Researcher: The target is Transmembrane protein 256: MNAASLVQRVAGISGALAVAAGAYGAHGFRRSEASDYQRELFDTANKYHFYHSLALLGAARCRKPALAGVILLTGMGCFCGPLYHQPLTNDPSFSKLAPIGGSLLIVGWAAMAL

The starting antibody Fv, with chains H: and L: each numbered sequentially, is: VH: QVQLVQSGAEVKKPGSSVKVSCKASGGSFSTDYYSWVRQAPGQGLEYLGWILASVGVTKYNEKFKGRVTITADKSTSTAYMELSSLRSEDTAVYYCARTTNIPIADRSKLYWGQGTMVTVSS VL: DVVMTQSPLSLPVTLGQPASISCRSSQSLTDDDGDKWLYWFQQRPGQSPRRLIYKTEPDDSGVPDRFSGSGSGTDFTLKISRVEAEDVGVYYCMQRLQDIRTFGQGTKLEIK

In silico complex, binder last:
């Protein structure tokens, strides 16, 4: 399996997980007594999870799909992970990863232009 | 077990400020919400606001915005409520309440402090 | 702000008889998922408030089964099937639809 095909498969899985997380956010999470602050964090995580799942789909078609794909996926994990984790557990321990993730996402988009 | 112990009663003059403390023990201080509710003598409950101790995010009842400040000190596991520009109408028992809200675990659990009487008189 | 209105404000009851307290909100407390963001609190004389009802269902912290909540939209009811001496106190409804909670005026339950 070449890198482009692998990145496309990962994009499909990530997109499906983003849909599932979004359904939970709209129904299961809203049933909790989470504050508006926590709900906004979850929604931001889900929004960026969707955006970059679509970006991964596009990265499969760029000149360096493995490079762009790895950078985008790592960035998604570091950014979306803590933003999902904090509102679900009230634990901000991983919040320092979010700026690192955001930087990786910027670099990953740029890598698609190479 | 979870306990909330509030500071002692205070008598204040109009125009001054009061700062009530609420020391938490048991459980995880930083993952919980700390809310403040007051009750004037012979009257009902009135909500002041809350803080999420882990990040210091607050929300205030608009009626008190500008006069109420809610803070948390993680090193001492203590939440604070400060009310400025005191009036005689601010005479009340002030309660802190601790809400556990971990959406993936259980429904919220609610714990109350014993209350702190604040009297505003000239 | 969501305005919460209780009735009656004073409720004298004979021991062993049922009691019913109404709470009305200025906007619907039922969300799109059917969750009802209405809570009931009991405050016994000289004590801090205690949560009895969590989103129209008994709280999971030792609330006697004689307490029940019902209602939807803007109209909610707390029922006590058989009033006991320890039920004396003030009962408050509260909304949690918004981050800033608001309480009803309270209903003082007394034994005749």
């Amino acid at each position: 399996m070449n890198a482009a095909s692998l990145v496309q498969r990962v994009a499909g899985i990530s997109g499906a997980l983003a849909v599932a997380a979004g359904a939970y956010g709209a129904h299961g999470f809203r049933r909790s007594e989470a504050s508006d602050y926590q709900r906004e964090l979850f929604d931001t995580a889900n929004k960026y999870h969707f955006y970059h799942s679509l970006a991964l789909l596009g990265a499969a078609r760029c000149r360096k799909p493995a490079l762009a794909g790895v950078i985008l996926l790592t960035g998604m994990g570091c950014f979306c992970g803590p933003l999902y984790h904090q509102p679900l557990t009230n634990d901000p321990s991983f919040s320092k990863l979010a700026p690192i993730g955001g930087s990786l996402l910027i670099v990953g988009w740029a890598a698609m232009a190479l | 077990q979870v306990q909330l112990v509030q500071s002692g009663a205070e008598v204040k003059k109009p125009g001054s400020s009061v700062k009530v403390s609420c020391k938490a023990s048991g459980g995880s201080f930083s993952t919980d919400y700390y809310s403040w509710v007051r009750q004037a003598p012979g009257q009902g409950l009135e909500y002041l606001g809350w803080i999420l101790a882990s990040v210091g995010v607050t929300k205030y009842n608009e009626k008190f915005k500008g006069r109420v400040t809610i803070t948390a000190d993680k090193s001492t596991s203590t939440a604070y409520m400060e009310l400025s520009s005191l009036r005689s109408e601010d005479t009340a028992v002030y309660y802190c309440a601790r809400t556990t809200n971990i959406p993936i675990a259980d429904r919220s659990k609610l714990y109350w402090g014993q209350g702190t009487m604040v009297t505003v008189s000239s | 702000d969501v305005v919460m209105t209780q009735s009656p404000l004073s409720l004298p009851v004979t021991l062993g008889q049922p009691a019913s307290i109404s709470c009305r909100s200025s906007q619907s407390l039922t969300d799109d998922d059917g969750d009802k963001w209405l809570y009931w609190f009991q405050q016994r004389p000289g004590q801090s408030p205690r949560r009895l009802i969590y989103k129209t269902e008994p709280d999971d912290s030792g609330v006697p089964d004689r307490f029940s909540g019902s209602g939807s939209g803007t109209d909610f009811t707390l029922k006590i099937s058989r009033v006991e001496a320890e039920d004396v106190g003030v009962y408050y409804c509260m909304q949690r639809l918004q981050d800033i909670r608001t309480f009803g005026q309270g209903t003082k339950l007394e034994i005749k």

Modeller: All structures and binding effects discussed here are computed predictions, not measurements.

Researcher: What do H:S30G, H:Y33W and L:D99L do?

Modeller: H:Ser30 grazes target Asn90, H:Tyr33 hydrogen-bonds to target Ser35 and Gln38, and L:Asp99 bonds to target Asp36's backbone. The variant ranks far worse. It has no reliable pose, so lost hydrogen bonds are only a possible cause.

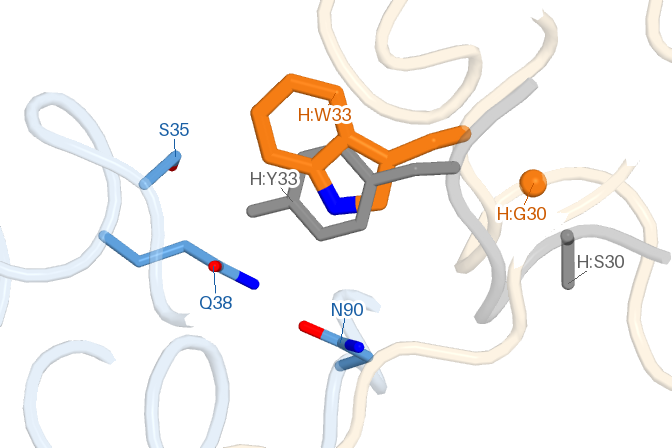
H:Y33W and H:S30G, old side chains gray and new orange, with target Ser35, Gln38 and Asn90 in blue. Here and below, any dashes link polar atoms that lie close in one sampled model; only those that persist from model to model count as bonds in the text.

Researcher: And H:T99E, H:N101Y and L:R96G?

Modeller: H:Asn101 and L:Arg96 hydrogen-bond to target Glu33's backbone, while H:Thr99 makes no lasting contact. These changes are predicted to destabilize the complex greatly, leaving no dependable structure to show why.

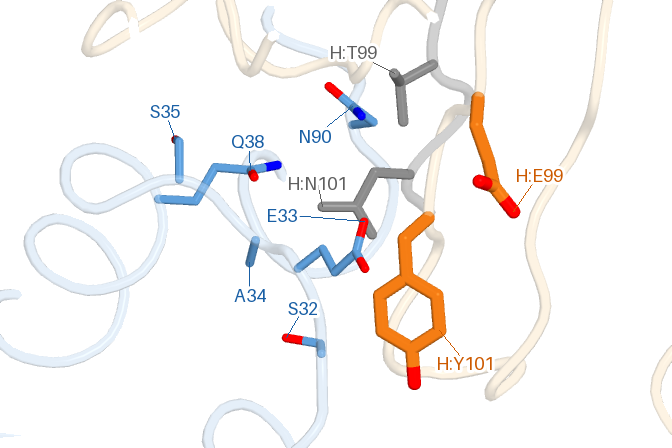
H:N101Y and H:T99E with target Glu33 and Asn90.

Researcher: What about H:N101Y with H:A105L and H:L110D?

Modeller: Of the old residues, only H:Asn101 steadily touches the target, at Glu33 and Asn90. Again the ranking is far worse and the pose uncertain. The shared tyrosine is a suspect, though not isolated.

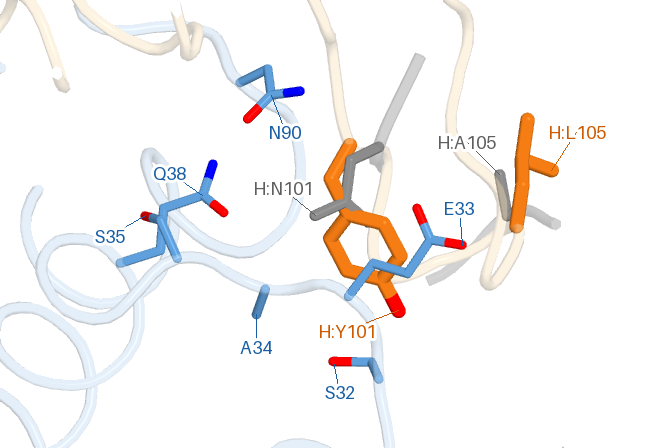
H:N101Y and H:A105L with target Glu33 and Asn90.

Researcher: How do H:T31S, H:N101G and L:D33S fare?

Modeller: H:Thr31 contacts target Asn90, H:Asn101 bridges target Glu33 and Asn90, and L:Asp33 hydrogen-bonds to target His27. This variant ranks better and becomes the parent sequence. H:Ser31 keeps a backbone bond to Asn90, while the other new residues only brush the target. Thinner contacts don't explain the gain; perhaps glycine eases strain in CDR-H3.

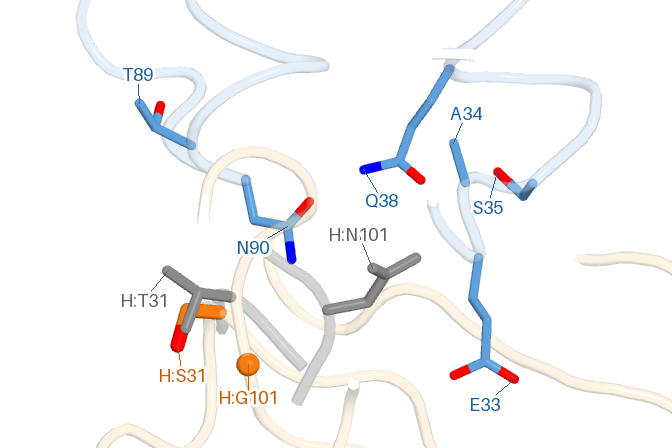
H:N101G and H:T31S with target Glu33, Thr89 and Asn90.

Researcher: From there, H:Y33S, H:I102L and H:S108K?

Modeller: H:Tyr33 bonds to target Ser35 and Gln38, H:Ile102 rests on target Thr89, and H:Ser108 bonds to target Glu33. The result ranks worse. Lysine reaches Glu33's backbone, but serine loses the tyrosine's contacts and leucine sits loosely, which may outweigh that bond.

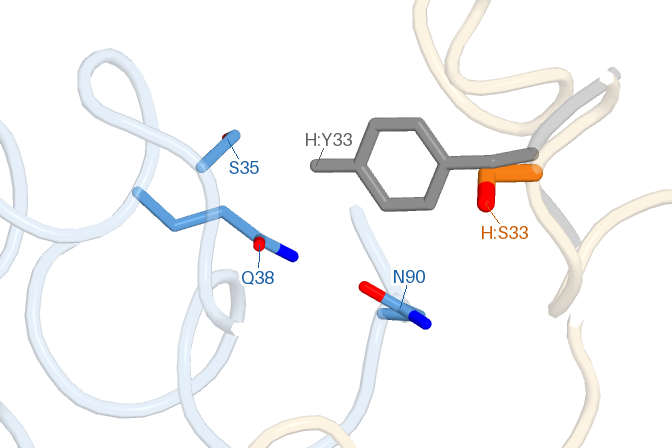
H:Y33S with target Ser35, Gln38 and Asn90.

Researcher: What happens with H:V55N, H:S108R and L:Y39N?

Modeller: H:Val55 lies against target Tyr37 and Pro92; H:Ser108 and L:Tyr39 hydrogen-bond to target Glu33. Strong destabilization is predicted. Arginine bonds to Glu33's backbone instead, and the asparagines make little or no contact. Losing nonpolar packing and the carboxylate's partners probably hurts.

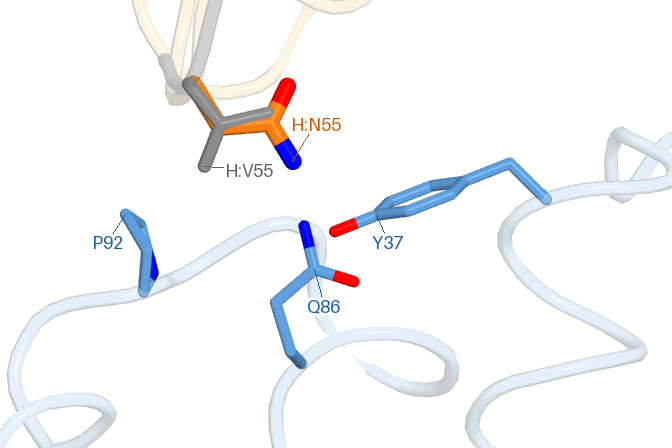
H:V55N with target Tyr37, Gln86 and Pro92.

Researcher: And H:S54T, H:G101A and L:S33D?

Modeller: H:Ser54 sits on target Pro92, H:Gly101 grazes target Asn90, and L:Ser33 skims target Ala26, His27 and Arg31. This ranks worse than the parent sequence. Threonine keeps the packing, alanine adds a backbone bond to Asn90, and aspartate touches only lightly, so the contacts offer no clear explanation.

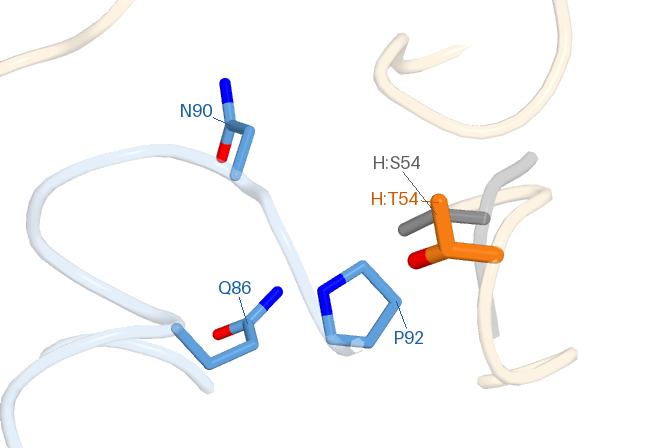
H:S54T with target Gln86, Asn90 and Pro92.

Researcher: What about H:S108E, L:Y39L and L:R96S?

Modeller: The old residues all hydrogen-bond to target Glu33, L:Arg96 to its backbone. Replacing them is predicted to destabilize the complex severely. Those bonds vanish, H:Glu108 sits near Glu33, and the pose shifts, losing packing on target Arg31. Trading hydrogen-bond donors for a repelling charge is a likely cause.

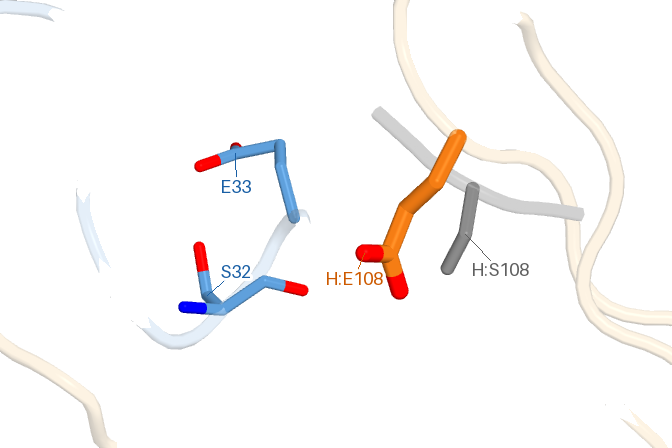
H:S108E with target Ser32 and Glu33.

Researcher: How about H:S31N, H:L52N and L:W37A?

Modeller: H:Ser31 bonds to target Asn90, H:Leu52 meets target Tyr37, and L:Trp37 covers target Arg31 and Glu33. The variant ranks far worse. No trustworthy pose emerges, but removing large nonpolar side chains plausibly costs packing.

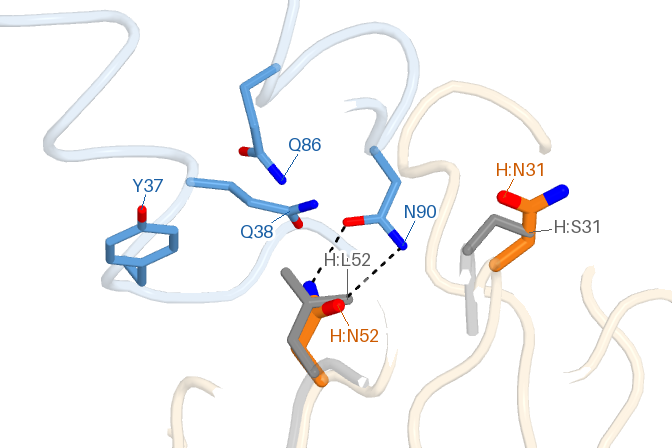
H:L52N and H:S31N with target Tyr37, Gln38 and Asn90.

Researcher: What do H:V57P, L:R96G and L:D99E do?

Modeller: H:Val57 leans on target Tyr37, while L:Arg96 and L:Asp99 bond to the backbones of target Glu33 and Asp36, respectively. The changes are predicted to stabilize the complex, giving a new parent sequence. Proline and glycine lack steady contacts; glutamate keeps the aspartate's, including the like-charge approach to Asp36. H:Tyr33 switches to target Ser35's backbone, H:Thr58 meets Ser35, and H:Leu52 meets target Gln38. This resettling may explain the gain, which no single change can claim.

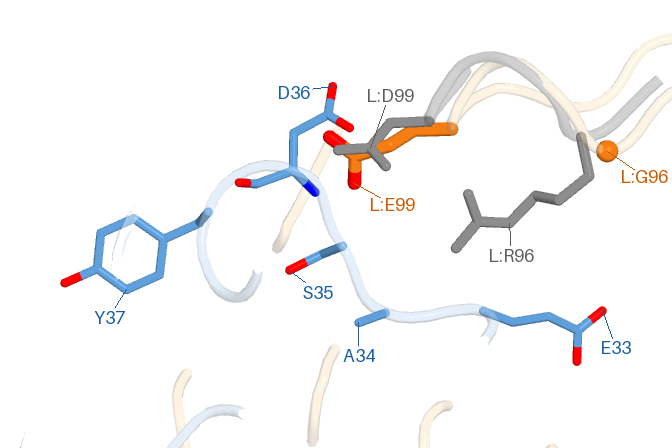
L:D99E and L:R96G with target Glu33, Ser35 and Asp36.

Researcher: And the reversions H:S31T, H:P57V and L:S33D?

Modeller: H:Ser31 bonds to target Asn90, H:Pro57 has no steady partner, and L:Ser33 brushes target Ala26 and Arg30. Reverting ranks far worse. Yet threonine adds packing, valine regains target Tyr37, and aspartate bonds to target His27 and forms a salt bridge with Arg30. The cost may lie elsewhere: H:Tyr33 and H:Ser54 lose their bonds to the target backbone, and H:Thr58 leaves target Ser35.

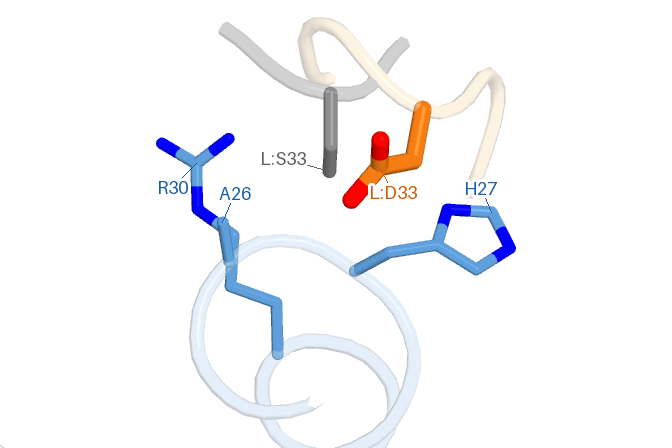
L:S33D with target Ala26, His27 and Arg30.

Researcher: What about H:S31Q, H:I104V and L:W37K?

Modeller: H:Ser31 and H:Ile104 make backbone bonds to target Asn90 and Leu88, respectively, and L:Trp37 lies against target Arg31. Destabilization is predicted. Glutamine and lysine add bonds to the backbones of target Thr89 and Arg30, but valine loses the Leu88 bond. Lysine also gives up the ring's packing and approaches target Arg39, which may repel it.

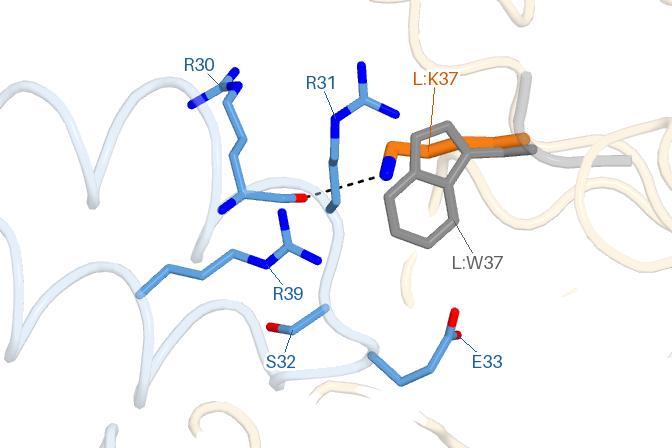
L:W37K with target Arg30, Arg31 and Arg39.

Researcher: How do H:S31T, H:G101Y and L:S33D fare?

Modeller: H:Ser31 bonds to target Asn90, which H:Gly101 grazes; L:Ser33 skims target Ala26 and Arg30. This variant ranks far worse. Tyrosine bonds to target Ser32, but H:Ile102 and H:Ile104 come off target Thr89 and Leu88. Bulk here may displace the loop, consistent with the earlier H:N101Y variants.

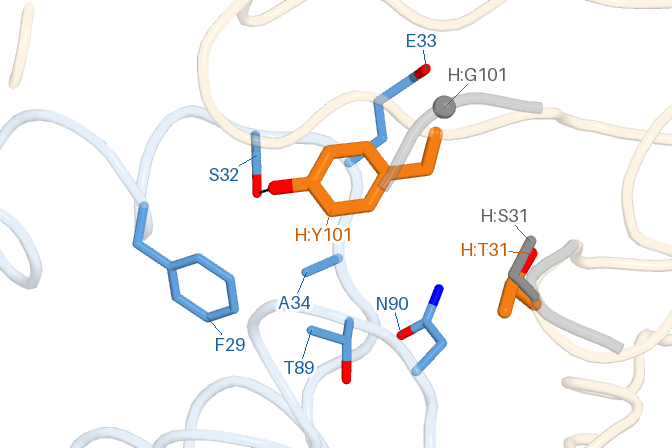
H:G101Y and H:S31T with target Ser32, Ala34 and Asn90.

Researcher: And H:L52H, H:T58E and L:S33W?

Modeller: H:Leu52 rests against target Gln38 and Asn90, H:Thr58 meets target Ser35, and L:Ser33 brushes target Arg30. The complex is predicted to be strongly destabilized. Tryptophan lies on Arg30, but histidine loses Gln38 and glutamate loses Ser35. The bonds from H:Tyr33 and H:Ser54 to the target backbone disappear again, suggesting that this arrangement matters.

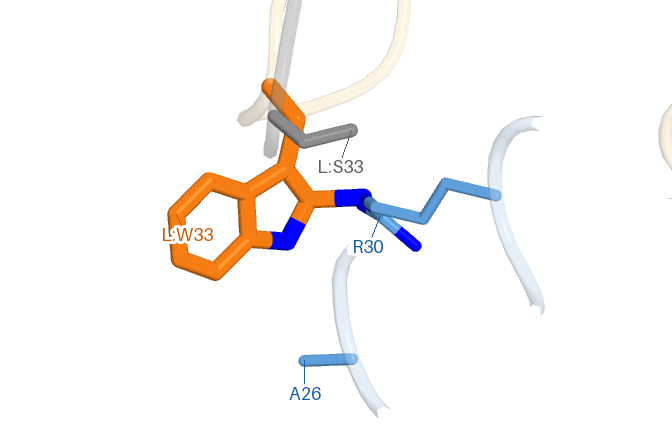
L:S33W with target Ala26 and Arg30.

Researcher: What happens with H:S30N, H:Y33F and L:D31Y?

Modeller: H:Tyr33 bonds to target Ser35's backbone; H:Ser30 and L:Asp31 graze target Asn90 and Arg30, respectively. The ranking is far worse. Asparagine stays peripheral and L:Tyr31 bonds to Arg30, but phenylalanine lacks the hydroxyl for the Ser35 bond, plausibly the main loss.

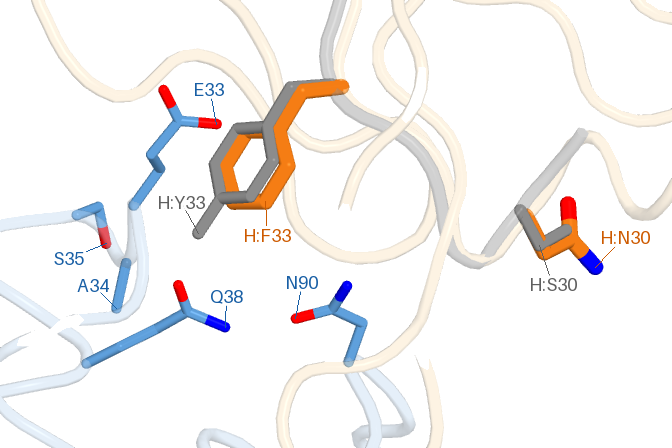
H:Y33F and H:S30N with target Ser35, Gln38 and Asn90.

Researcher: How about H:W50L, H:I102L and L:K55Y?

Modeller: H:Trp50 sits on target Ser35, H:Ile102 on target Thr89, and L:Lys55 bonds to target Arg31's backbone. This ranks worse. H:Leu102 and L:Tyr55 preserve those contacts, but H:Leu50 falls short, H:Ser108 releases target Glu33, and L:Trp37 leaves Arg31. These losses seem to outweigh a new salt bridge from H:Lys59 to target Asp36.

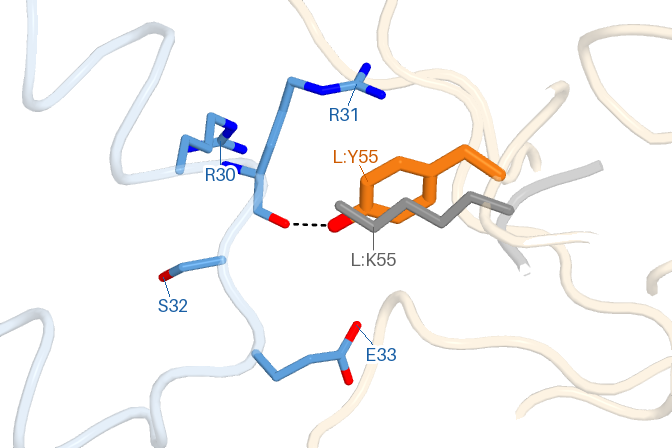
L:K55Y with target Arg30, Arg31 and Glu33.

Researcher: Which design ranks best overall?

Modeller: The one carrying H:T31S, H:V57P, H:N101G, L:D33S, L:R96G and L:D99E, which has a confidently modelled interface and ranks far better than the start: VH: QVQLVQSGAEVKKPGSSVKVSCKASGGSFSSDYYSWVRQAPGQGLEYLGWILASVGPTKYNEKFKGRVTITADKSTSTAYMELSSLRSEDTAVYYCARTTGIPIADRSKLYWGQGTMVTVSS VL: DVVMTQSPLSLPVTLGQPASISCRSSQSLTDDSGDKWLYWFQQRPGQSPRRLIYKTEPDDSGVPDRFSGSGSGTDFTLKISRVEAEDVGVYYCMQGLQEIRTFGQGTKLEIK

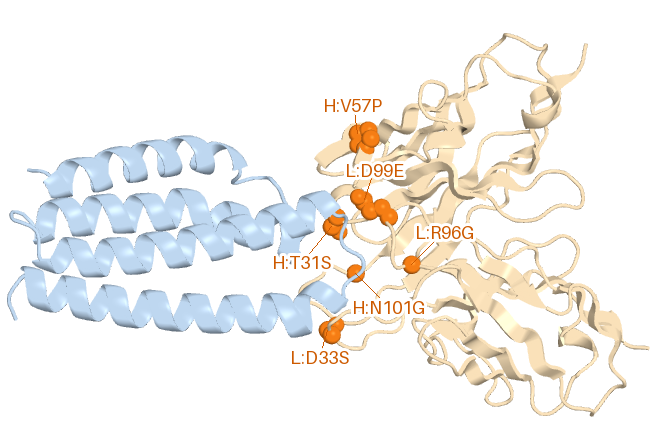
The final complex, target pale blue and binder pale orange, with side chains that differ from the start as orange spheres.

Researcher: What does this target want from a binder?

Modeller: Changes always come in groups here, so preferences at single positions are inferences. The predictions favor neutral hydroxyl donors: H:Ser108 and L:Tyr39 for target Glu33, and H:Tyr33 and H:Ser54 for the backbones of target Ser35 and Asn90. They favor keeping aromatic L:Trp37 and acidic L:Asp35 against target Arg31, and nonpolar H:Trp50, H:Leu52 and H:Val55 against target Ser35, Gln38 and Pro92. H:Gly101 appears to leave room for H:Ile102, H:Pro103 and H:Ile104 to settle on target Phe29, Leu88 and Thr89, and small serines are preferred at H:31 and L:33.

They disfavor bulk at H:101, an acid beside target Glu33 and a base near target Arg39. Extra contacts around target Arg30, even a salt bridge, appear not to repay a disturbed fit at target Ser35 and Asn90.